Engineer: The target is the biotin carboxyl carrier protein of acetyl-CoA carboxylase from Pseudomonadota, possibly a single domain of it.

Target sequence: MSPLPGTFYRKPSPDSENFKNDGDSVEIDDVVGLAEVMKSFHEIKSTVSGGKIQFLIEDGDAIMPGQVIAEVE

Starting antibody Fv, numbered sequentially along each chain: VH: QVQLVESGGVVVQPGGSLRLSCAASGFTFSDASMHWVRQAPGKGLEWVSLISQSGAMKHYSDSVKGRFTISRDNSKNSLYLQMNSLRTEDTALYYCAKDHGSIYEGSFIDAWGQGTLVTVSS VL: QSVLTQPPSASGTPGQRVTISCSGSSAIIDEYGVNWYQHLPGTAPKLLIYSDNKRPSGVPDRFSGSKSGTSASLAISGLQSEDEADYYCAATGDYGRKVFGGGTKLTVL

This is the structural model for those sequences.
Amino acid sequence: MSPLPGTFYRKPSPDSENFKNDGDSVEIDDVVGLAEVMKSFHEIKSTVSGGKIQFLIEDGDAIMPGQVIAEVE
Amino acid sequence: QVQLVESGGVVVQPGGSLRLSCAASGFTFSDASMHWVRQAPGKGLEWVSLISQSGAMKHYSDSVKGRFTISRDNSKNSLYLQMNSLRTEDTALYYCAKDHGSIYEGSFIDAWGQGTLVTVSS
Amino acid sequence: QSVLTQPPSASGTPGQRVTISCSGSSAIIDEYGVNWYQHLPGTAPKLLIYSDNKRPSGVPDRFSGSKSGTSASLAISGLQSEDEADYYCAATGDYGRKVFGGGTKLTVL
């Protein structure tokens, strides 16, 4: 998985809107965030359709390998 | 082997528009961030733009921001650069470039095309 | 914007060792690495060194890289006439943006 901690982002740039907000609907392959690891940016996509996303971490938070960042209800 | 083939470079007048294309092969295109890098005559390499794997993140150098738009079509293994409001200083050889993008090795350009020449001249 | 500074030119004779320096701020030259590219006239740029000192497959071991603080260096030992080219250092800035040095024209005398 990823090496030790990367950074999670909810938006593509500081001036942009979030990809998704808490309570938004998601479809498979919707981009919900970015993981920065060693200055490599990796899109984080929904693996499920339907339901509403709830983020467990905040924009700019450190993340660990395999850490769950959001749930879909 | 990775191959990147640019096309679309021609002579255009200032204020004109032009779209560059890059055909990619030899890797899973949708897994890679991509870049445009240019080289003006007699000058060094200048980074122009990047696009993330599905296009969710795009960034531009200040010199082209607002005039150029990067895009990709992953079903066609193709990268594009739409260039509007062209200026004489945009004259350059434009390279398509692939980002390595590894959580273990970091981010760097690991493959380049041969470039396509854009000349902006009256 | 971050700047990477290289000497505009370098020279050596066949068989010699030459080095090309690259300096910048700690914001751009950091623990995530400096890369080096060879650009021969009329060809695509080629990756020589990544992550400060690693060589991709197919790059001869006479090319080596190092970094100390905010200064990186490309060394070419056993200089050959085909090494005559432009050499660029590069690093990754914010949001995956790339920064290139101004380039060094290496002449083999």
């Amino acid at each position: 998985m990823s090496p030790l901690p990367g950074t999670f982002y909810r938006k593509p740039s500081p001036d942009s809107e979030n990809f998704k907000n808490d309570g938004d609907s998601v479809e498979i392959d919707d981009v919900v965030g970015l993981a920065e690891v060693m200055k490599s940016f990796h899109e984080i996509k929904s693996t499920v359709s339907g339901g509403k996303i709830q983020f467990l971490i905040e924009d700019g938070d450190a993340i660990m390998p395999g850490q769950v960042i959001a749930e879909v209800e | 082997q990775v191959q990147l083939v640019e096309s679309g470079g021609v002579v255009v007048q200032p204020g004109g528009s032009l779209r560059l294309s890059c055909a990619a092969s030899g890797f899973t295109f949708s897994d890679a961030s991509m870049h445009w890098v240019r080289q003006a005559p007699g000058k060094g390499l200048e980074w122009v733009s990047l696009i993330s794997q599905s296009g969710a993140m795009k960034h531009y150098s200040d010199s082209v921001k607002g005039r150029f738009t990067i895009s990709r079509d992953n079903s066609k293994n193709s990268l594009y650069l739409q260039m509007n409001s062209l200026r004489t200083e945009d004259t350059a050889l434009y390279y398509c470039a692939k980002d390595h993008g590894s959580i273990y090795e970091g981010s760097f350009i690991d493959a380049w095309g041969q470039g396509t020449l854009v000349t902006v001249s009256s | 914007q971050s700047v990477l500074t290289q000497p505009p030119s370098a020279s050596g004779t066949p068989g010699q060792r030459v080095t090309i320096s690259c300096s910048g701020s700690s914001a751009i030259i950091d623990e995530y690495g400096v890369n080096w590219y060879q650009h021969l006239p009329g060809t695509a740029p080629k990756l020589l060194i990544y992550s400060d000192n690693k060589r991709p497959s197919g790059v001869p071991d006479r090319f080596s890289g190092s970094k100390s603080g905010t200064s990186a260096s490309l060394a070419i030992s056993g200089l050959q006439s085909e090494d005559e080219a432009d050499y660029y250092c590069a690093a990754t800035g914010d949001y995956g943006r790339k920064v290139f040095g101004g380039g060094t024209k290496l002449t083999v005398l």

All structures and binding outcomes here are computed predictions, and none is a measurement.

What happens with heavy-chain p.Ser54Phe and light-chain p.Gly96Phe? Ser54 hydrogen-bonds to target Glu43 through both backbone and side chain, while Gly96 only grazes target Lys39 and Phe41.

Analyst: The mutant underperforms the starting design by a wide margin in silico, and its binding mode is uncertain. Losing the serine hydroxyl may matter, or either ring may crowd the interface. The start remains the reference.

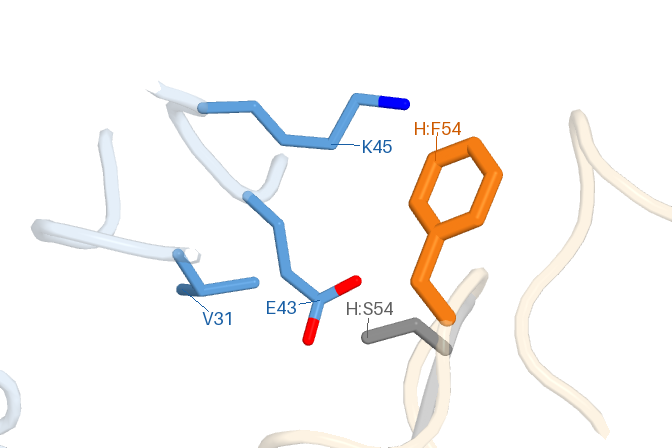
Heavy-chain p.Ser54Phe near target Val31, Glu43 and Lys45, with the old side chain gray, the new one orange and target residues blue. Only one of the repeated predictions is pictured each time, with dashes for its possible hydrogen bonds; the text follows the consensus of the predictions, so the two can differ.

Engineer: Light-chain Tyr32 rests against target Met38 and Lys39, and light-chain Thr92 packs against Lys39 with a backbone hydrogen bond. What about p.Tyr32Leu with p.Thr92Ile?

Analyst: This pair badly underperforms in silico, with no reliable placement on the target. Two purely hydrophobic side chains may be poor neighbors for a charged lysine.

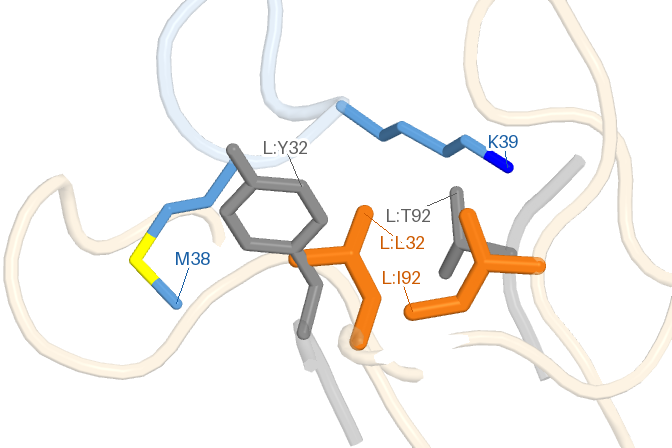
Light-chain p.Tyr32Leu and p.Thr92Ile beside target Met38 and Lys39.

Engineer: Next is heavy-chain p.Ala56Val with light-chain p.Gly96Ser. Ala56 nestles against target Phe19, Val31 and Glu43, its backbone bonding to Glu43. Gly96 makes little contact.

Analyst: In silico, it underperforms. Ser96 gains a hydrogen bond to the target's Lys39 backbone and meets Phe41. Val56 keeps its packing but loses the backbone bond, while heavy-chain Ser52 stops packing against Glu43 and Met57 leaves target Pro12. The branched valine may push this CDR-H2 loop out of position.

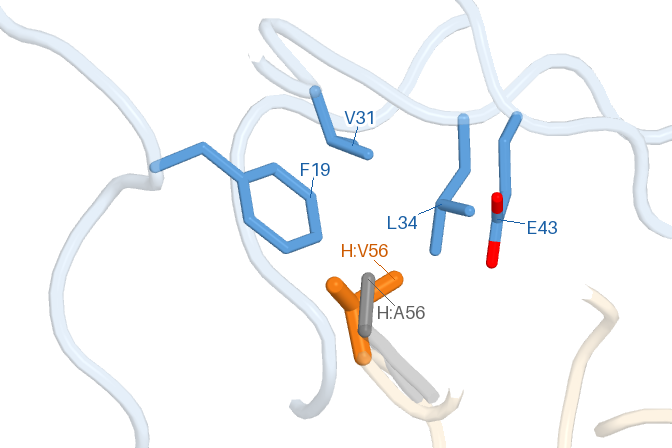
Heavy-chain p.Ala56Val among target Phe19, Val31, Leu34 and Glu43.

Engineer: And heavy-chain p.Gly101Asp with light-chain p.Tyr95Phe? Gly101 skims target Ser40 and His42, and Tyr95 lies against target Pro14 and Phe41.

Analyst: The mutant underperforms in silico, and its position on the target is doubtful. Position 101 may lack room for a side chain, or the tyrosine hydroxyl may matter.

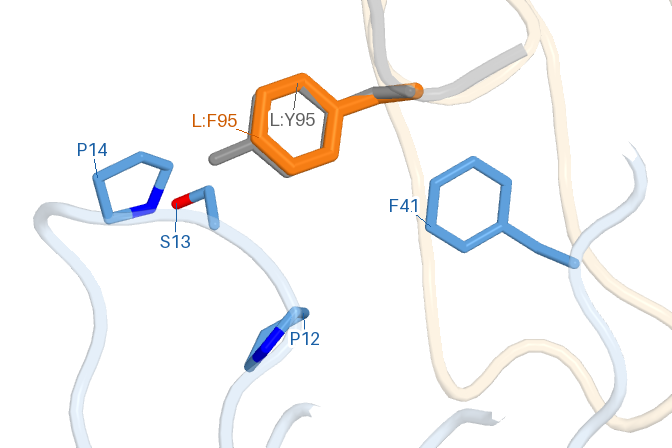
Light-chain p.Tyr95Phe with target Pro12, Ser13, Pro14 and Phe41.

Engineer: Heavy-chain Ser102 makes a backbone hydrogen bond to target Ser40, and heavy-chain Tyr104 brushes target Met1 and Met38. How do p.Ser102Ile and p.Tyr104Thr fare?

Analyst: Together they underperform in silico. Ile102 holds no lasting contact, and Thr104 only grazes target Leu4 and Met38. The lost bond is a plausible cause, perhaps because isoleucine shifts the CDR-H3 backbone.

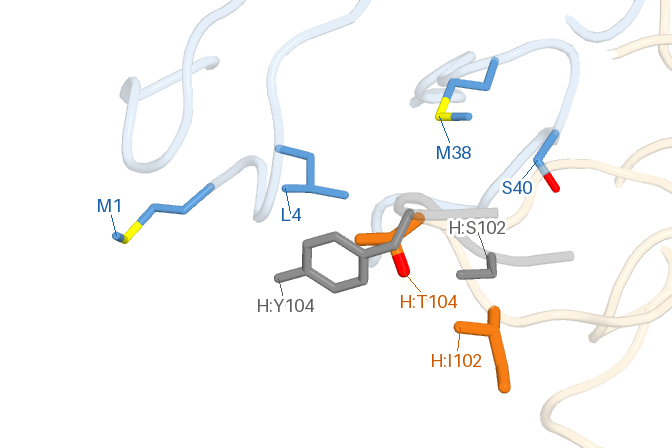
Heavy-chain p.Tyr104Thr and p.Ser102Ile near target Met1, Leu4, Met38 and Ser40.

Engineer: What about light-chain p.Asp30Gly and p.Gly96Glu? Asp30 forms a salt bridge with target Lys39, and Gly96 sits at the edge of Lys39 and Phe41.

Analyst: This mutant outperforms in silico and becomes the reference. The salt bridge goes, as does light-chain Thr92's packing on Lys39, but Glu96 lies against target Ser40 and Phe41 and hydrogen-bonds to the Phe41 backbone. Engaging that strand may be worth more than the charge pair, though the two mutations' effects aren't separated.

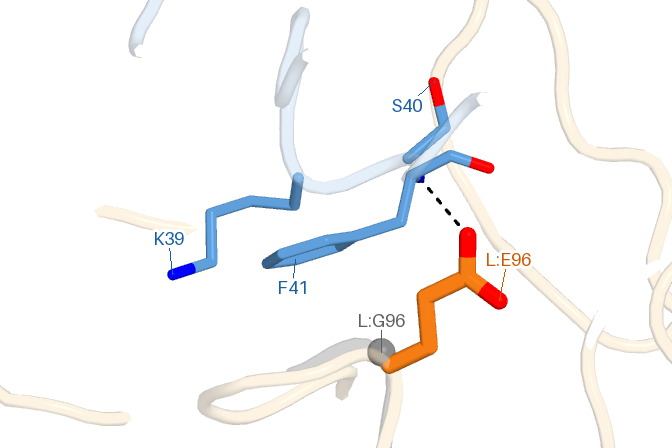
Light-chain p.Gly96Glu beside target Lys39, Ser40 and Phe41.

Engineer: Now take heavy-chain p.His59Val and p.Ile103Met. His59 bonds to the target's Pro12 backbone and touches Ser13, while Ile103 contacts target Leu4, Val37 and His42.

Analyst: Against the new reference, it underperforms in silico. Val59 falls out of contact, Met103 keeps only Val37 and His42, and heavy-chain Met57 loses Pro12. Valine's side chain cannot donate a hydrogen bond, which may loosen the hold on that target loop.

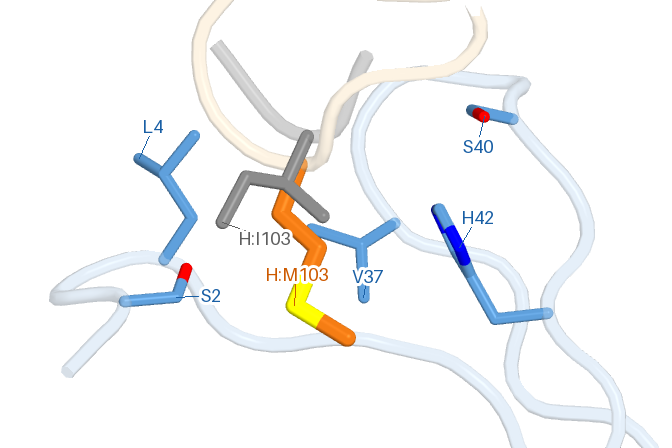
Heavy-chain p.Ile103Met with target Ser2, Leu4, Val37, Ser40 and His42.

Engineer: Heavy-chain Gln53 bonds to the target's Phe41 backbone, and both it and Ser54 bond to Glu43. What comes of p.Gln53Gly with p.Ser54Thr?

Analyst: The result underperforms in silico. Thr54 preserves both bonds and adds packing against target Val31 and Glu43, but Gly53 hardly reaches Glu43. Heavy-chain Ala56 loses its bond, Ser52 its packing on Glu43, and Met57 its contact with target Leu34. I suspect glutamine helps seat the whole loop.

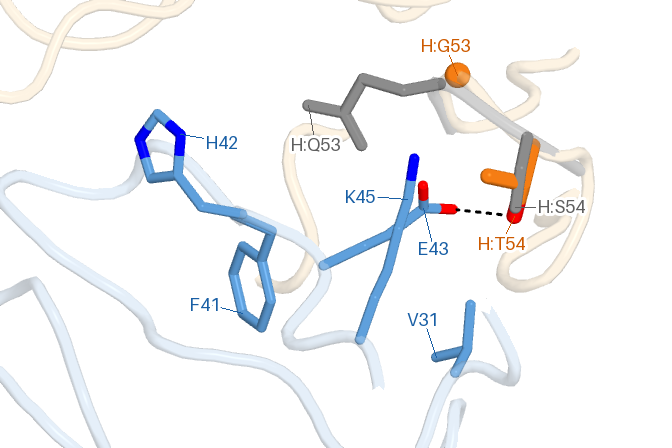
Heavy-chain p.Ser54Thr and p.Gln53Gly near target Val31, Phe41, His42, Glu43 and Lys45.

Engineer: How about light-chain p.Tyr32Glu and p.Gly93Asp? Tyr32 now packs against target Lys39, which Gly93 just brushes.

Analyst: In silico, the pair underperforms. Glu32 touches target Met38 and Lys39, while Asp93 stays marginal. Neither forms a salt bridge, so the added acids may bring a desolvation cost with little return.

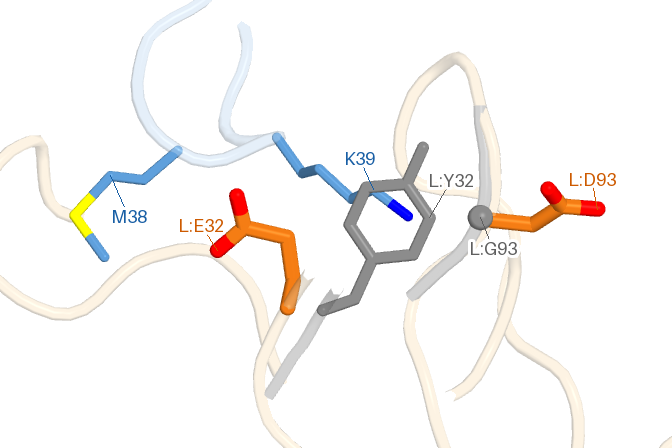
Light-chain p.Tyr32Glu and p.Gly93Asp beside target Met38 and Lys39.

Engineer: Consider heavy-chain p.Ile103Phe with p.Ser107Ala. Ile103 meets target Leu4, Val37 and His42, and Ser107 rests on target Ser40.

Analyst: These outperform in silico, and both carry forward. Phe103 keeps Val37 and His42 and trades Leu4 for target Ser2 and Pro3, while heavy-chain Tyr104 picks up Leu4. Ala107 still rests on Ser40. Reaching further along the target's N-terminus may help, as may shedding a hydroxyl that made no bond to the target.

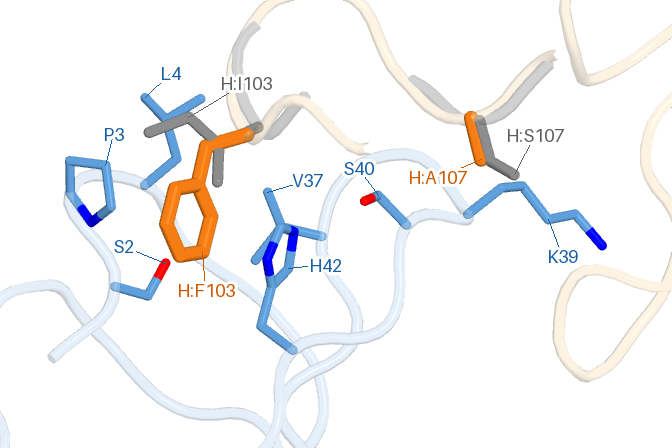
Heavy-chain p.Ile103Phe and p.Ser107Ala with target Ser2, Pro3, Leu4, Val37, Lys39, Ser40 and His42.

Engineer: Heavy-chain Ser52 packs against and hydrogen-bonds to target Glu43, and His59 engages target Pro12 and Ser13. What do p.Ser52Val and p.His59Lys do?

Analyst: They give a new reference, outperforming the last in silico. Val52 keeps the packing without the bond, and heavy-chain Gly55 gains a backbone bond to Glu43. Lys59 retains the Pro12 backbone bond, although both it and light-chain Tyr95 lose Ser13. The loop seems to cradle Glu43 in another way, while lysine supplies a donor at 59.

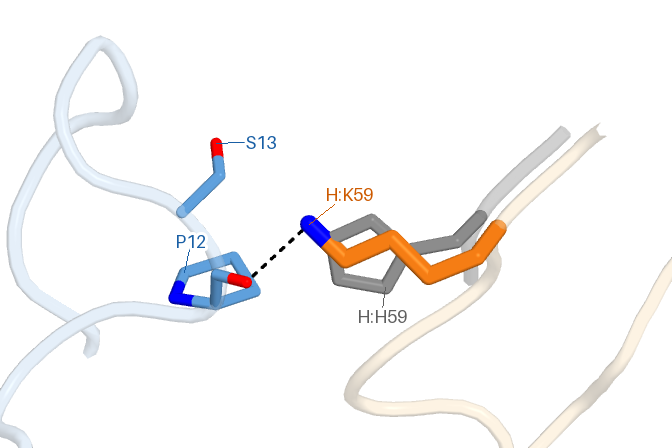
Heavy-chain p.His59Lys near target Pro12 and Ser13.

Engineer: And heavy-chain p.Ala56His with light-chain p.Thr92Tyr? Ala56 sits against target Phe19, Val31 and Glu43, and Thr92 against Lys39, each with a backbone bond.

Analyst: The mutant underperforms severely in silico, and no dependable binding mode emerges. Either ring may be too large for its site. Crowding at 56 would agree with the valine mutant.

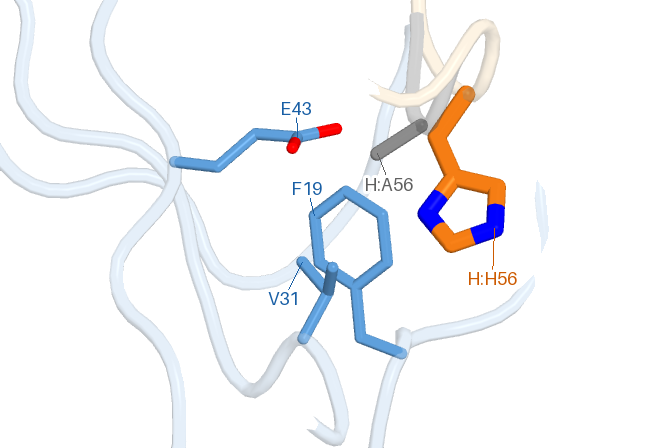
Heavy-chain p.Ala56His among target Phe19, Val31 and Glu43.

Engineer: Next come heavy-chain p.Phe103Glu and light-chain p.Tyr32Ser. Phe103 currently covers target Pro3, Val37 and His42, and Tyr32 leans on target Lys39.

Analyst: This combination outperforms in silico and takes over as the reference. Glu103 touches the same residues, so that packing needs no ring. Ser32 has no stable contact, heavy-chain Tyr104 loses target Leu4, and light-chain Thr92 loses its bond to Lys39. The contacts don't explain the gain.

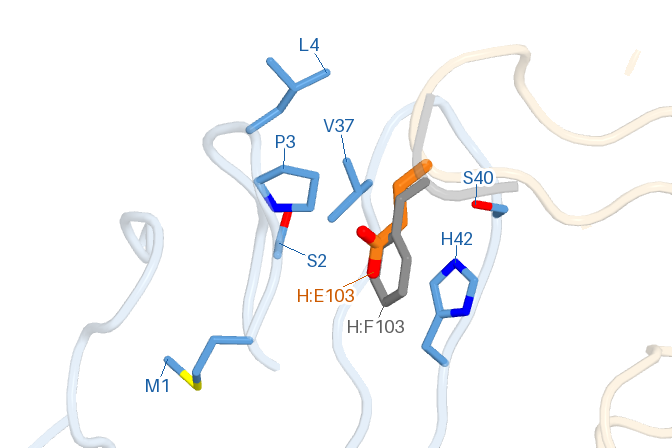
Heavy-chain p.Phe103Glu with target Met1, Ser2, Pro3, Leu4, Val37, Ser40 and His42.

Engineer: What about heavy-chain p.Ser54Tyr and p.Gly101Gln? Ser54 still bonds twice to target Glu43, and Gly101 skims Ser40 and His42.

Analyst: It underperforms by a large margin in silico. Tyr54 packs against target Glu43 and Lys45 but keeps only the backbone bond, and Gln101 remains peripheral. Heavy-chain Ala107 gains target Lys39, while Gln53 stops packing against Glu43. A ring apparently cannot replace the small hydroxyl-bearing residue at 54, though Gln101 may share the blame.

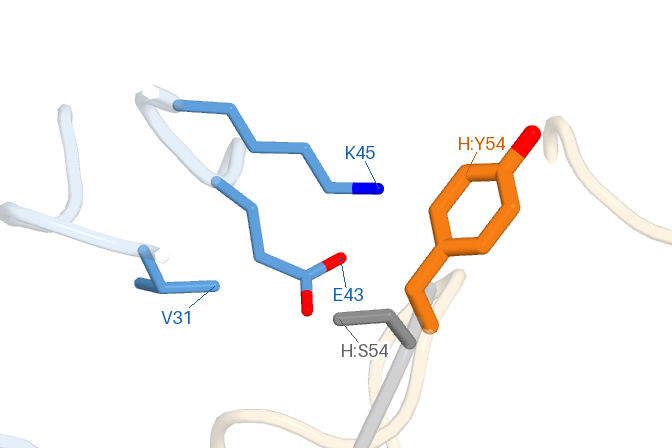
Heavy-chain p.Ser54Tyr beside target Val31, Glu43 and Lys45.

Engineer: Heavy-chain p.Glu103Ile and light-chain p.Glu96Gly restore starting residues. Glu103 contacts target Pro3, Val37 and His42, while Glu96 holds Ser40 and Phe41. What follows?

Analyst: The reversion underperforms in silico. Ile103 keeps the same partners, heavy-chain Gly106 gains a backbone bond to Ser40, and Ala107 reaches target Lys39. But Gly96 gives up the packing and the Phe41 backbone bond. That points toward Glu96 being useful, without isolating it.

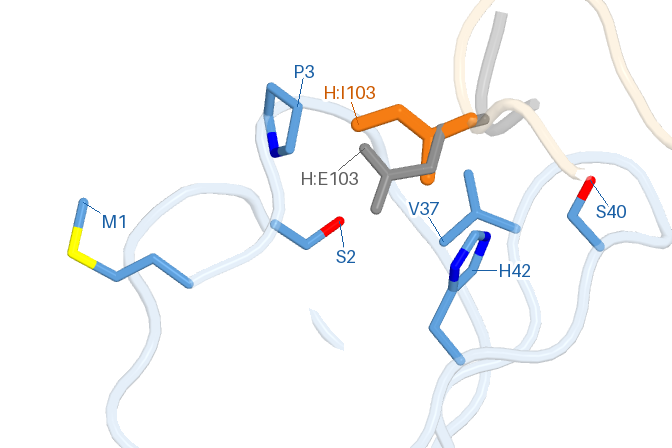
Heavy-chain p.Glu103Ile with target Met1, Ser2, Pro3, Val37, Ser40 and His42.

Engineer: Then heavy-chain p.Gly101Tyr with light-chain p.Tyr95Met? Gly101 lies at the fringe of target Ser40 and His42, and Tyr95 packs against target Phe41.

Analyst: In silico it greatly underperforms, with no trustworthy placement. Tyrosine may overfill position 101, or methionine may be a poor substitute for the ring against Phe41.

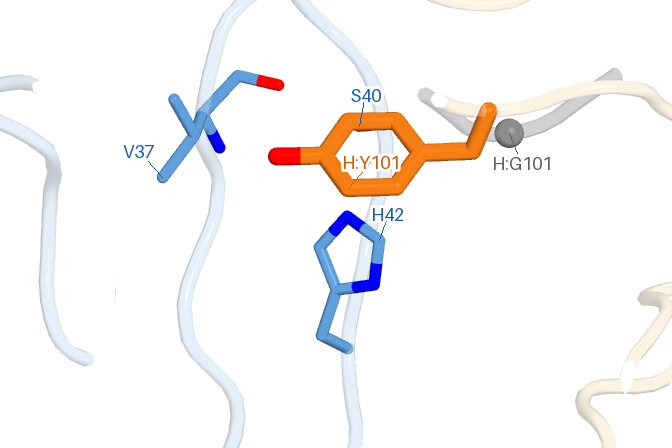
Heavy-chain p.Gly101Tyr, overlaid on the reference's pose, near target Val37, Ser40 and His42.

Engineer: How do heavy-chain p.Ser54Pro and light-chain p.Glu31Asp fare? Ser54 has its bonds to target Glu43, and Glu31 only brushes target Lys39.

Analyst: They underperform drastically in silico, leaving the binding mode unresolved. Proline has neither a backbone NH nor a hydroxyl to offer Glu43, so it is a likelier cause than the shortened acid.

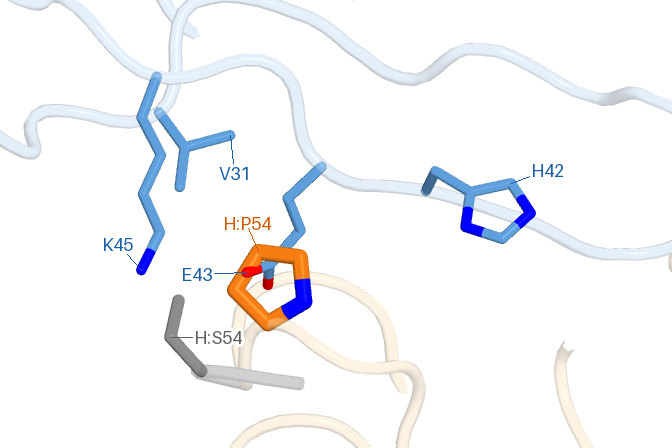
Heavy-chain p.Ser54Pro, overlaid on the reference's pose, near target Val31, His42, Glu43 and Lys45.

Engineer: Which design is best overall?

Analyst: The current reference, which far outperforms the start in silico and has a confidently predicted interface. It carries heavy-chain p.Ser52Val, p.His59Lys, p.Ile103Glu and p.Ser107Ala, plus light-chain p.Asp30Gly, p.Tyr32Ser and p.Gly96Glu.

Its sequence is: VH: QVQLVESGGVVVQPGGSLRLSCAASGFTFSDASMHWVRQAPGKGLEWVSLIVQSGAMKKYSDSVKGRFTISRDNSKNSLYLQMNSLRTEDTALYYCAKDHGSEYEGAFIDAWGQGTLVTVSS VL: QSVLTQPPSASGTPGQRVTISCSGSSAIIGESGVNWYQHLPGTAPKLLIYSDNKRPSGVPDRFSGSKSGTSASLAISGLQSEDEADYYCAATGDYERKVFGGGTKLTVL

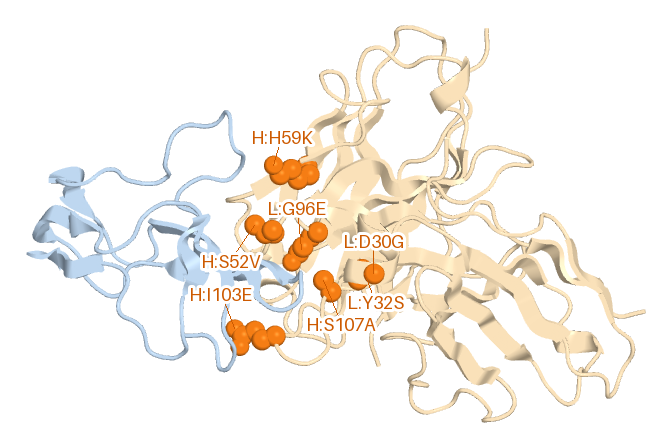
The final complex, with the target pale blue, the binder pale orange and side chains that differ from the start as orange spheres.

Engineer: So what does this target want from a binder?

Analyst: The predictions favor hydrogen bonds along the target strand from Ser40 to Glu43, though paired mutations make each position's role an inference. Heavy-chain residues 52 to 56 surround Glu43, with a small hydroxyl-bearing residue at 54, a compact alanine at 56 and Gln53 reaching the Phe41 backbone. Heavy-chain Met57 provides hydrophobic packing against target Pro12, Leu34 and Phe41, and a donor at 59 suits the Pro12 backbone.

In CDR-H3, the favored pattern is glycine at 101, Ser102's backbone bonding to target Ser40, a small residue at 107, and a side chain at 103, not necessarily hydrophobic, spanning target Pro3, Val37 and His42. On the light chain, Tyr95 and a long, polar Glu96 engage target Phe41, and Thr92 rests on Lys39, where a salt bridge appears dispensable.

The predictions disfavor rings or proline at heavy-chain 54, added bulk at heavy-chain 56 and 101, larger hydrophobic residues at light-chain 92, and extra acids aimed at target Lys39.